Nanobody design against a DUF4180 domain-containing protein

The target was a DUF4180 domain-containing protein from Chloroflexota, and the sequence used may represent a single domain of it.

Target sequence: MNYTLISTGNRSFLACSPDGPDSRVQSERDALDLVAACGENGTENLLLPAGCLNEDFFRLSTGLAGAILLKFSNYHIRCALVLSSEQAHRGRFAELVLEANRRNRELHFFTRSAEAERWLIDEGG

Starting nanobody sequence: EVQLVESGGGVVQPGGSLRLSCAASGFTVSTYNLYWYRQAAGIERELIASILFFIFINYVDSVKGRFTISRDNSENTMYLQMNSLRAEDTGLYYCAAGDLDDESKEPRYWGQGTLVTVSS

Computed backbone of the complex, before any changes:
């Protein structure tokens, strides 16, 4: 898992990218490692592409989405997830996407990276 | 084999508090949509609180700020903390759960109900 701190003015976020097929987030511990990486870089904002997530994330009954998202919520991580259009509309997972985006607080799903980055830094004070 | 068992109902004065518990077996509360409903005499059962998709908590307006839904994954139990109780809160309270993979909009599993009476 590669991390890049991106700063613009007084706003910043940690951008994740896959470091190979075996570096995907697949456990609660991996989510806590992301929380720690944000803290070490002085940010609470996280850009998380779907390529960084194990496929079990998109099947709700595995509990992986719950394990990850609950940790982000408990540690007040503001997370933008970037999905393919297919992932964003996939069965029961699409309902989670719609509910998160309706609330638009600490979690938002996007299909375009530029929109996700804008959401993380252009929230306005 | 799935069971939801409510407890904690009783008689309480207006302004008082109760904590309802719902112990689950046959499934894990952490991977289900979780609900509390109530039913007053002569009225349809009403959804009053929910935890959807792990983290999204909703309340009906009449209980916002007074009731709190929560869960304890280690005890496989959900709760409803009811504060500032009013006579209109009197009714039978049900916990319910819905499978995240089931496209049905109605909860699949229901508890037996626990009675809450708010009376002087």
């Amino acid at each position: 898992m590669n991390y890049t701190l991106i700063s613009t003015g007084n706003r910043s976020f940690l951008a994740c990218s896959p470091d190979g097929p075996d570096s995907r987030v697949q456990s609660e511990r991996d989510a806590l490692d992301l929380v720690a990486a944000c803290g070490e870089n002085g940010t609470e904002n996280l850009l998380l592409p779907a390529g960084c997530l194990n496929e079990d994330f998109f099947r709700l009954s595995t509990g992986l989405a719950g394990a990850i998202l609950l940790k982000f919520s408990n540690y007040h991580i503001r997370c933008a997830l970037v999905l393919s259009s297919e992932q964003a509309h996939r069965g029961r997972f699409a309902e989670l996407v719609l509910e998160a985006n309706r609330r638009n607080r600490e979690l938002h799903f996007f299909t375009r990276s530029a929109e996700a980055e804008r959401w993380l830094i252009d929230e306005g004070g | 084999e799935v069971q939801l068992v409510e407890s904690g109902g009783g008689v309480v004065q207006p302004g008082g508090s109760l904590r309802l518990s719902c112990a689950a077996s046959g499934f894990t509360v952490s991977t289900y949509n979780l609900y509390w409903y109530r039913q007053a005499a002569g009225i349809e059962r009403e959804l009053i609180a929910s935890i959807l998709f792990f983290i999204f908590i909703n309340y009906v307006d009449s209980v916002k700020g007074r009731f709190t839904i929560s869960r304890d994954n280690s005890e496989n139990t959900m709760y409803l903390q009811m504060n500032s109780l009013r006579a209109e809160d009197t009714g039978l309270y049900y916990c319910a759960a819905g499978d995240l993979d089931d496209e049905s909009k109605e909860p699949r599993y229901w508890g037996q109900g626990t009675l809450v009476t708010v009376s002087s």

The site was mostly helical and drew on two stretches of the target. One supplied R59, L60, S61, G63, A65, G66, L69 and L70, and the other supplied R92, E95, L96, E99, A100, R103 and L107. The starting nanobody met this surface with residues 53 to 58 of CDR2 and 100 to 103 of CDR3, numbered sequentially along the chain. All structures and changes in binding described here were computed, and none was measured in the lab. Each mutant was made from, and compared with, the best design up to that point, called the baseline.

The first mutant carried E103Y, at a CDR3 glutamate that rested against target R92. It was predicted to weaken binding and was set aside. The tyrosine still lay against R92, so the cost may have come from removing a negative charge near the arginine.

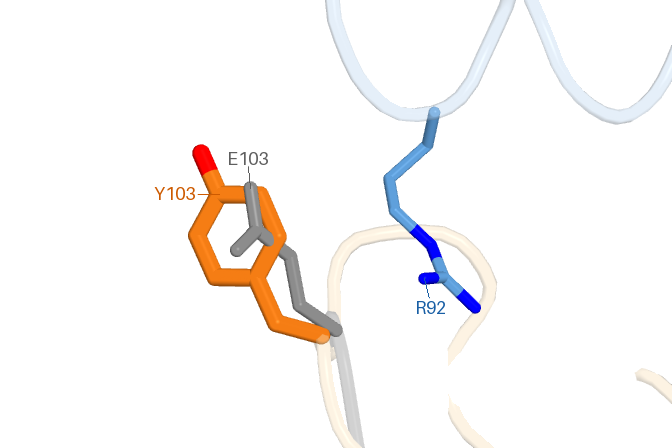
Binder edit E103Y beside target R92, with the old side chain in gray, the new one in orange and the target in blue. Here and below, any dashes link polar atoms that lie close in one sampled model; the description keeps to bonds found in a majority of the models.

N58S/D101E changed both loops. Binder N58 had formed a hydrogen bond with target R103, and binder D101 with target S61. The pair was predicted to strengthen binding and became the baseline. The serine kept the bond to R103, while the glutamate lay against S61 and hydrogen-bonded to the backbone of target L60 and S61. Its extra methylene probably helped the carboxylate reach that backbone, although this mutant alone could not separate the two edits.

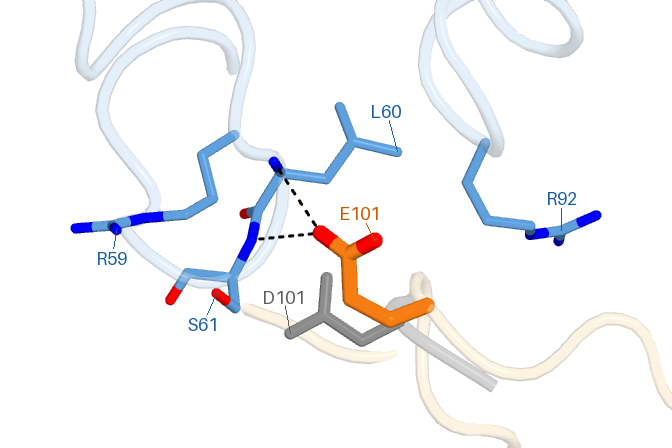
Binder edit D101E with target R59, L60, S61 and R92.

L100M replaced a CDR3 leucine whose side chain touched target L60 and whose backbone hydrogen-bonded to target R92. The edit was predicted to improve binding and was carried forward, making the baseline N58S/L100M/D101E. Methionine kept both interactions, while binder E103 eased away from R92. No new contact explained the gain, though a flexible, unbranched side chain may have fitted better against L60.

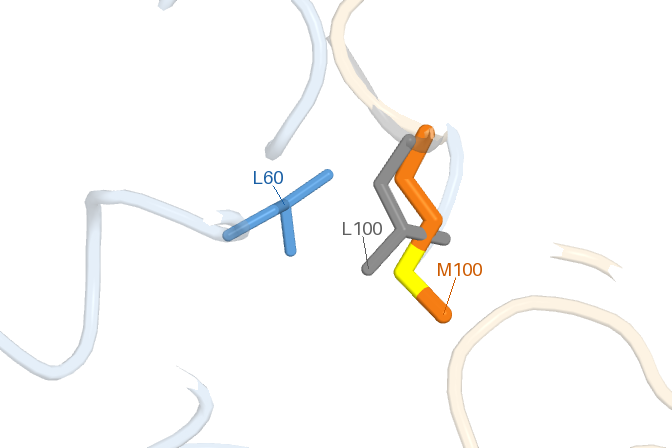
Binder edit L100M next to target L60.

In E103Y/S104G, the edits fell on a glutamate that now only grazed target R92 and a serine with no consistent target contact. This mutant was predicted to weaken binding greatly. The tyrosine only brushed target E95 and E99. Binder E101 gained contact with R92 but lost its bond to the target S61 backbone, and binder M100 and D102 both lost their backbone bonds to R92. Glycine may have loosened the loop, but it was never tested alone.

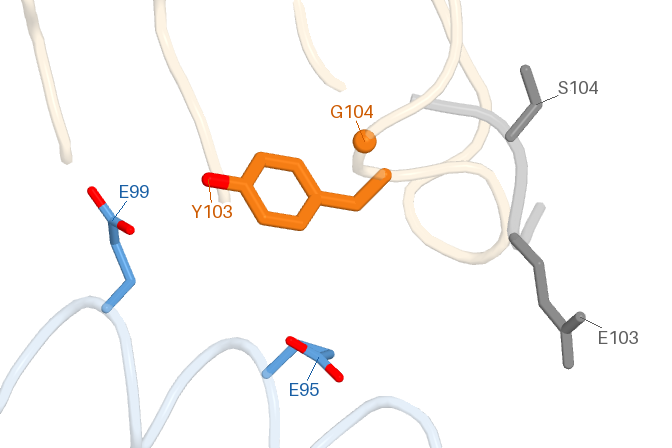
Binder edits E103Y/S104G near target E95 and E99, with the old binder laid onto the new pose.

E103Y was then made by itself on the same baseline, again replacing the glutamate at the edge of target R92. It was predicted to impair binding, even though the tyrosine leaned on R92 and hydrogen-bonded to its backbone. Those contacts perhaps failed to make up for the lost charge. The drop was smaller than with E103Y/S104G, suggesting that glycine had added to the damage there.

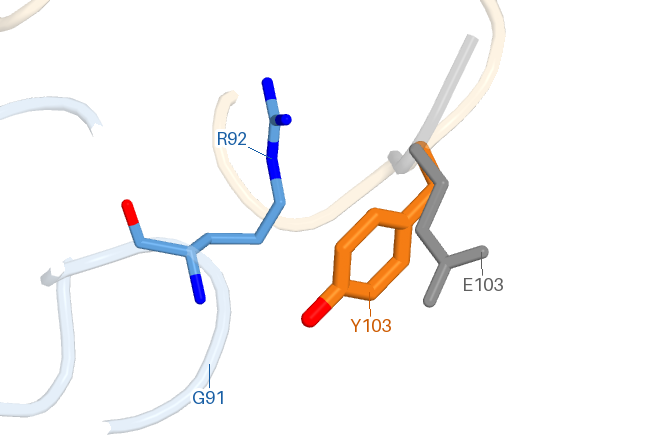
Binder edit E103Y with target G91 and R92.

F56W/M100V altered a CDR2 phenylalanine lying against target E99, A100 and R103, along with the methionine that met target L60 and R92. Binding was predicted to weaken sharply. The tryptophan reached further, to target L96 and L107, and the valine kept the methionine's partners. However, binder I57 lost its backbone bond to R103, and binder F54 came away from target G63 and A65. The larger ring may have displaced CDR2, or the short, branched valine may have fitted poorly, and neither edit could be singled out.

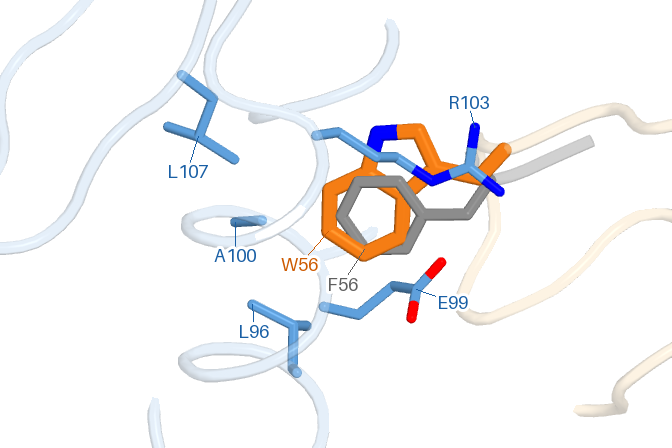
Binder edit F56W among target L96, E99, A100, R103 and L107.

F54W enlarged the CDR2 ring that sat on target L60, G63, A65, G66 and L96. It was predicted to leave binding about the same, and the baseline kept phenylalanine. The tryptophan traded contact with G63 for target L70. This patch, lined partly by glycine and alanine, apparently had room for either flat ring without rewarding the larger one.

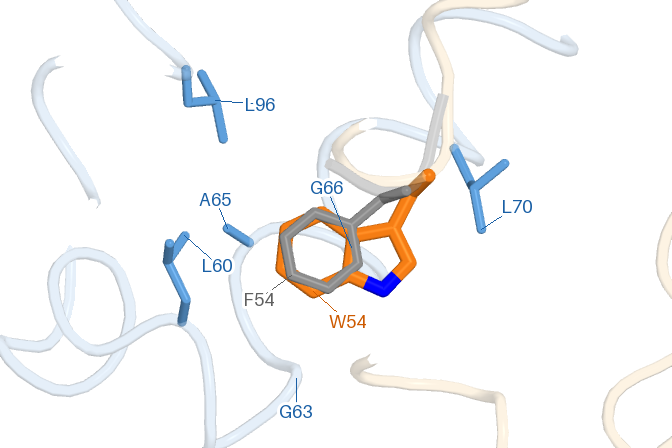
Binder edit F54W against target L60, G63, A65, G66, L70 and L96.

M100A cut the side chain that rested on target L60 back to a methyl group. The edit was predicted to impair binding severely. Alanine still touched L60 and kept the backbone bond to target R92, while binder F54 lost contact with target G63. With so much of the interface intact, the likely cause was that alanine buried much less of the target's nonpolar surface.

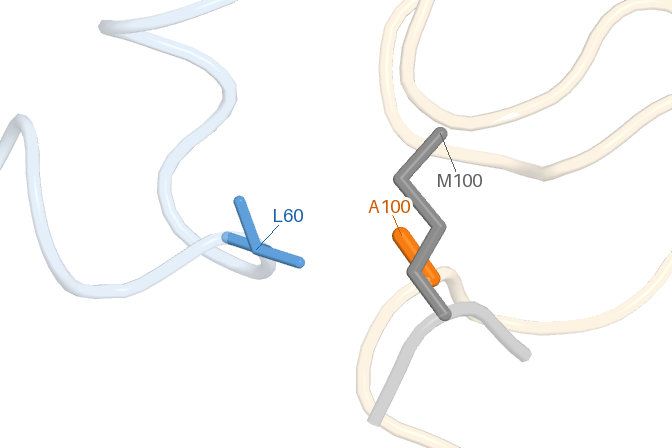
Binder edit M100A beside target L60.

M100D put a carboxylate in place of the same methionine, next to target L60 and R92. It was predicted to weaken binding greatly, and the complex could not be modelled reliably enough to read its contacts. Holding a charge against leucine would plausibly cost more than the nearby arginine could repay.

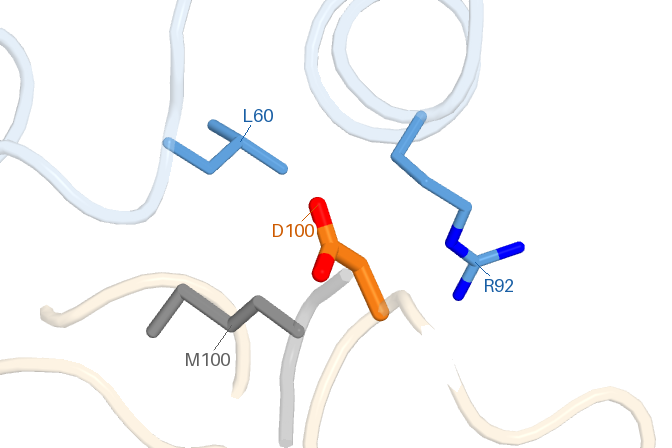
Binder edit M100D with target L60 and R92, the mutant laid onto the baseline's pose.

E101D restored the starting aspartate where glutamate had been bonding to the backbone of target L60 and S61. The reversal was predicted to impair binding. Aspartate made a hydrogen bond to S61 but lost the backbone bonds. Since binder S58 stayed in place, this comparison isolated a benefit of glutamate, most likely its reach, as the charge was the same.

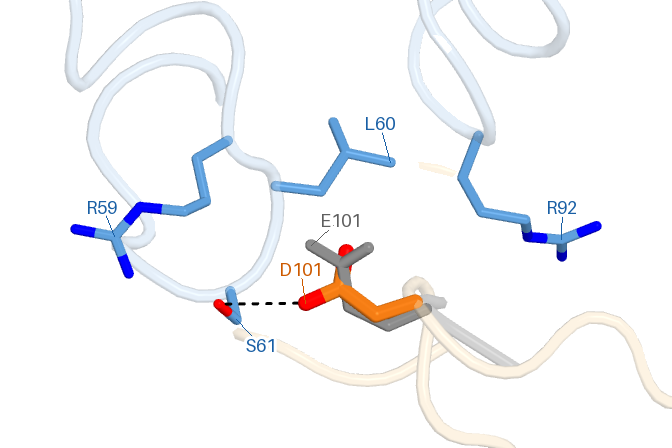
Binder edit E101D with target R59, L60, S61 and R92.

F53I replaced the CDR2 phenylalanine that spanned target L60, E95 and L96. Predicted binding was much weaker, and the nanobody had no dependable placement on the target. Isoleucine is also hydrophobic, so the length and flat face of the ring were probably what allowed it to bridge the two stretches of the site.

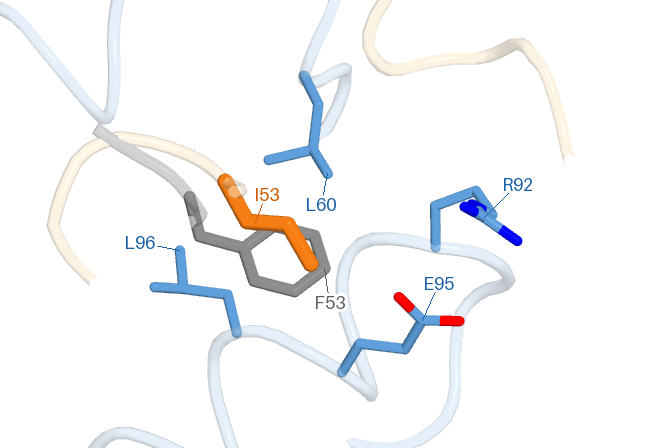
Binder edit F53I with target L60, R92, E95 and L96.

E103Q exchanged the glutamate on the fringe of target R92 for its neutral amide. This was predicted to weaken binding. Glutamine made the same glancing contact, so the contacts offered no explanation. Together with the tyrosine mutants, the result suggested an electrostatic attraction to the arginine, which would not require close packing.

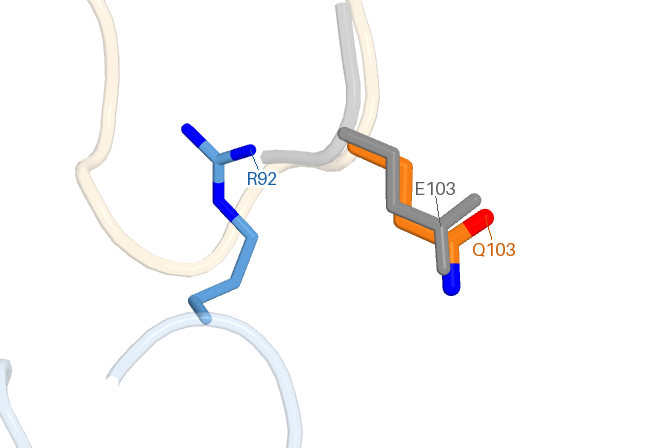
Binder edit E103Q near target R92.

F54M/D102Y changed the ring that covered target L60, G63, A65, G66 and L96, and an aspartate whose backbone bonded to target R92. The pair was predicted to impair binding heavily and gave no trustworthy bound structure. Loss of the aromatic face, loss of a negative charge near R92, or the bulk of tyrosine in CDR3 could each have contributed.

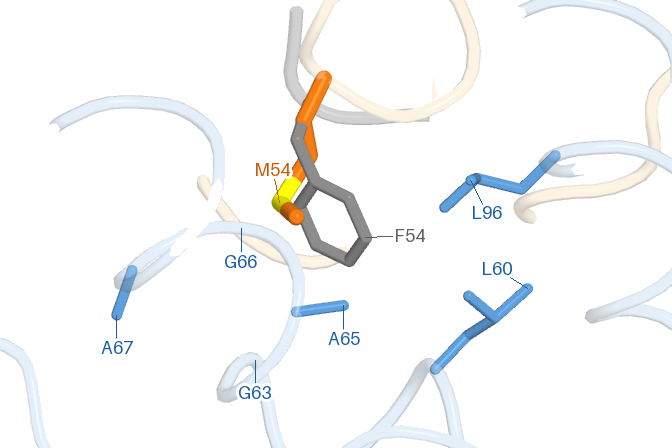
Binder edit F54M with target L60, G63, A65, G66 and L96, the mutant laid onto the baseline's pose.

I55W replaced the CDR2 isoleucine nestled against target L69 and L70. Binding was predicted to weaken by a large margin. The tryptophan kept both leucines and added target L107, so lost contacts were not the explanation. The indole may simply have been too bulky to sit comfortably there.

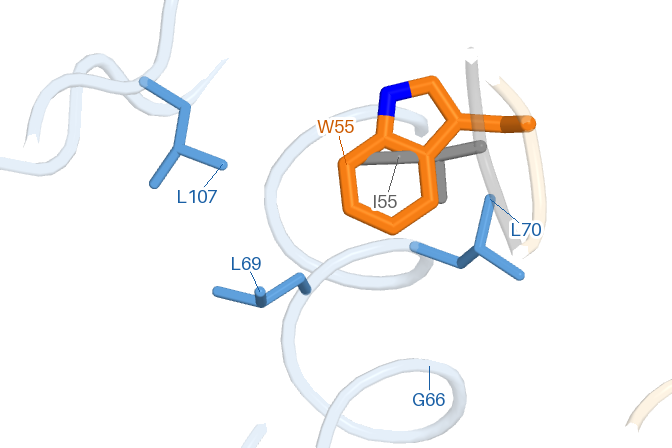
Binder edit I55W with target G66, L69, L70 and L107.

F56N/E101Q put amides in place of the ring lying on target E99, A100 and R103 and the carboxylate bonded to the backbone of target L60 and S61. This mutant was predicted to impair binding severely, and its position on the target was uncertain. It gave up nonpolar surface in one loop and a charged hydrogen-bond acceptor in the other, and either loss might have been responsible.

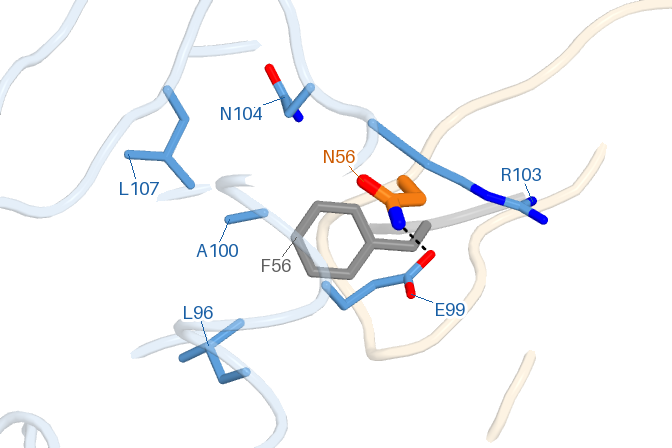
Binder edit F56N with target L96, E99, A100, R103, N104 and L107.

S58G/E101D removed the serine side chain at a position hydrogen-bonded to target R103 and shortened the glutamate that reached the backbone of target L60 and S61. It was predicted to weaken binding greatly. Glycine made no lasting contact, while aspartate touched and bonded to S61 alone. The loss exceeded that of E101D by itself, which suggested that serine mattered here, through its hydrogen bond or by keeping the backbone less flexible.

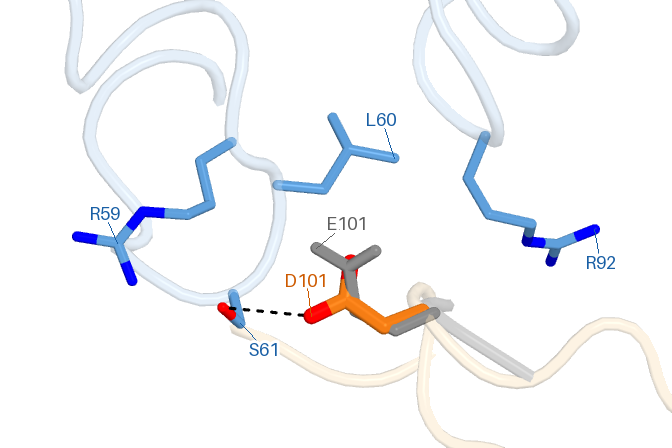
Binder edit E101D, from S58G/E101D, with target R59, L60, S61 and R92.

I55F/E101D combined the same shortening of the glutamate with a ring in place of the isoleucine on target L69 and L70. The combination was predicted to impair binding. Phenylalanine retained only L69, whereas aspartate this time reached the backbone of target L60 and S61 and also touched target R59. Those backbone bonds were evidently not enough on their own. Because E101D alone had a similar outcome, the effect of I55F remained unclear.

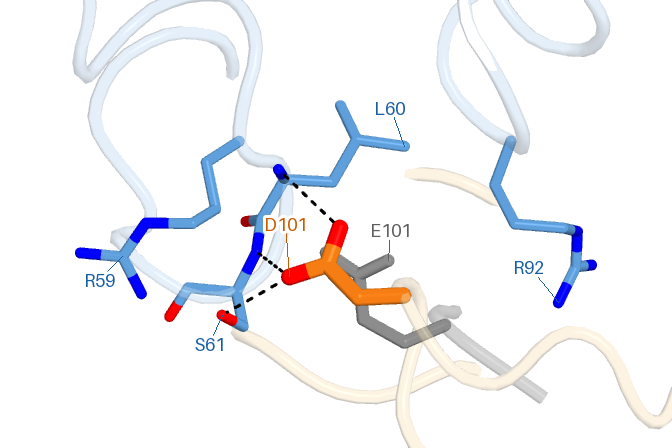
Binder edit E101D, from I55F/E101D, with target R59, L60, S61 and R92.

The best design overall was N58S/L100M/D101E. It was predicted to bind far better than the starting nanobody, and its interface was modelled with moderate confidence.

Final nanobody sequence: EVQLVESGGGVVQPGGSLRLSCAASGFTVSTYNLYWYRQAAGIERELIASILFFIFISYVDSVKGRFTISRDNSENTMYLQMNSLRAEDTGLYYCAAGDMEDESKEPRYWGQGTLVTVSS

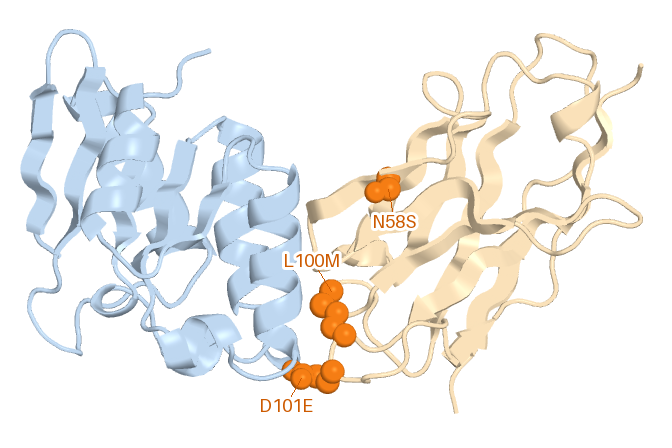
The whole final complex, with the target in pale blue, the binder in pale orange and the side chains changed by N58S/L100M/D101E as orange spheres.

The predictions favored a hydrophobic CDR2 of well-matched shape, with hydrogen bonds at its edge. That meant phenylalanine at binder position 53 across target L60, E95 and L96, an aromatic ring at 54 over target A65 and G66, and isoleucine at 55 against target L69 and L70. Binder F56 lay along target E99, A100 and R103, though its replacements were tested only alongside other edits. The backbone of binder I57 and a small polar residue at 58 held target R103.

In CDR3, the predictions favored methionine at binder position 100 against target L60, glutamate at 101 reaching the backbone of target L60 and S61, and a negative charge at 103 near target R92. They also favored a loop shape that kept the backbone of binder residues 100 and 102 bonded to that arginine. The binder changes to avoid were isoleucine at 53, tryptophan at 55, a tiny or acidic residue at 100, aspartate at 101, a neutral residue at 103 and, judging from paired edits, glycine at 58 or 104. Larger rings that touched more of the target brought no predicted gain in binding.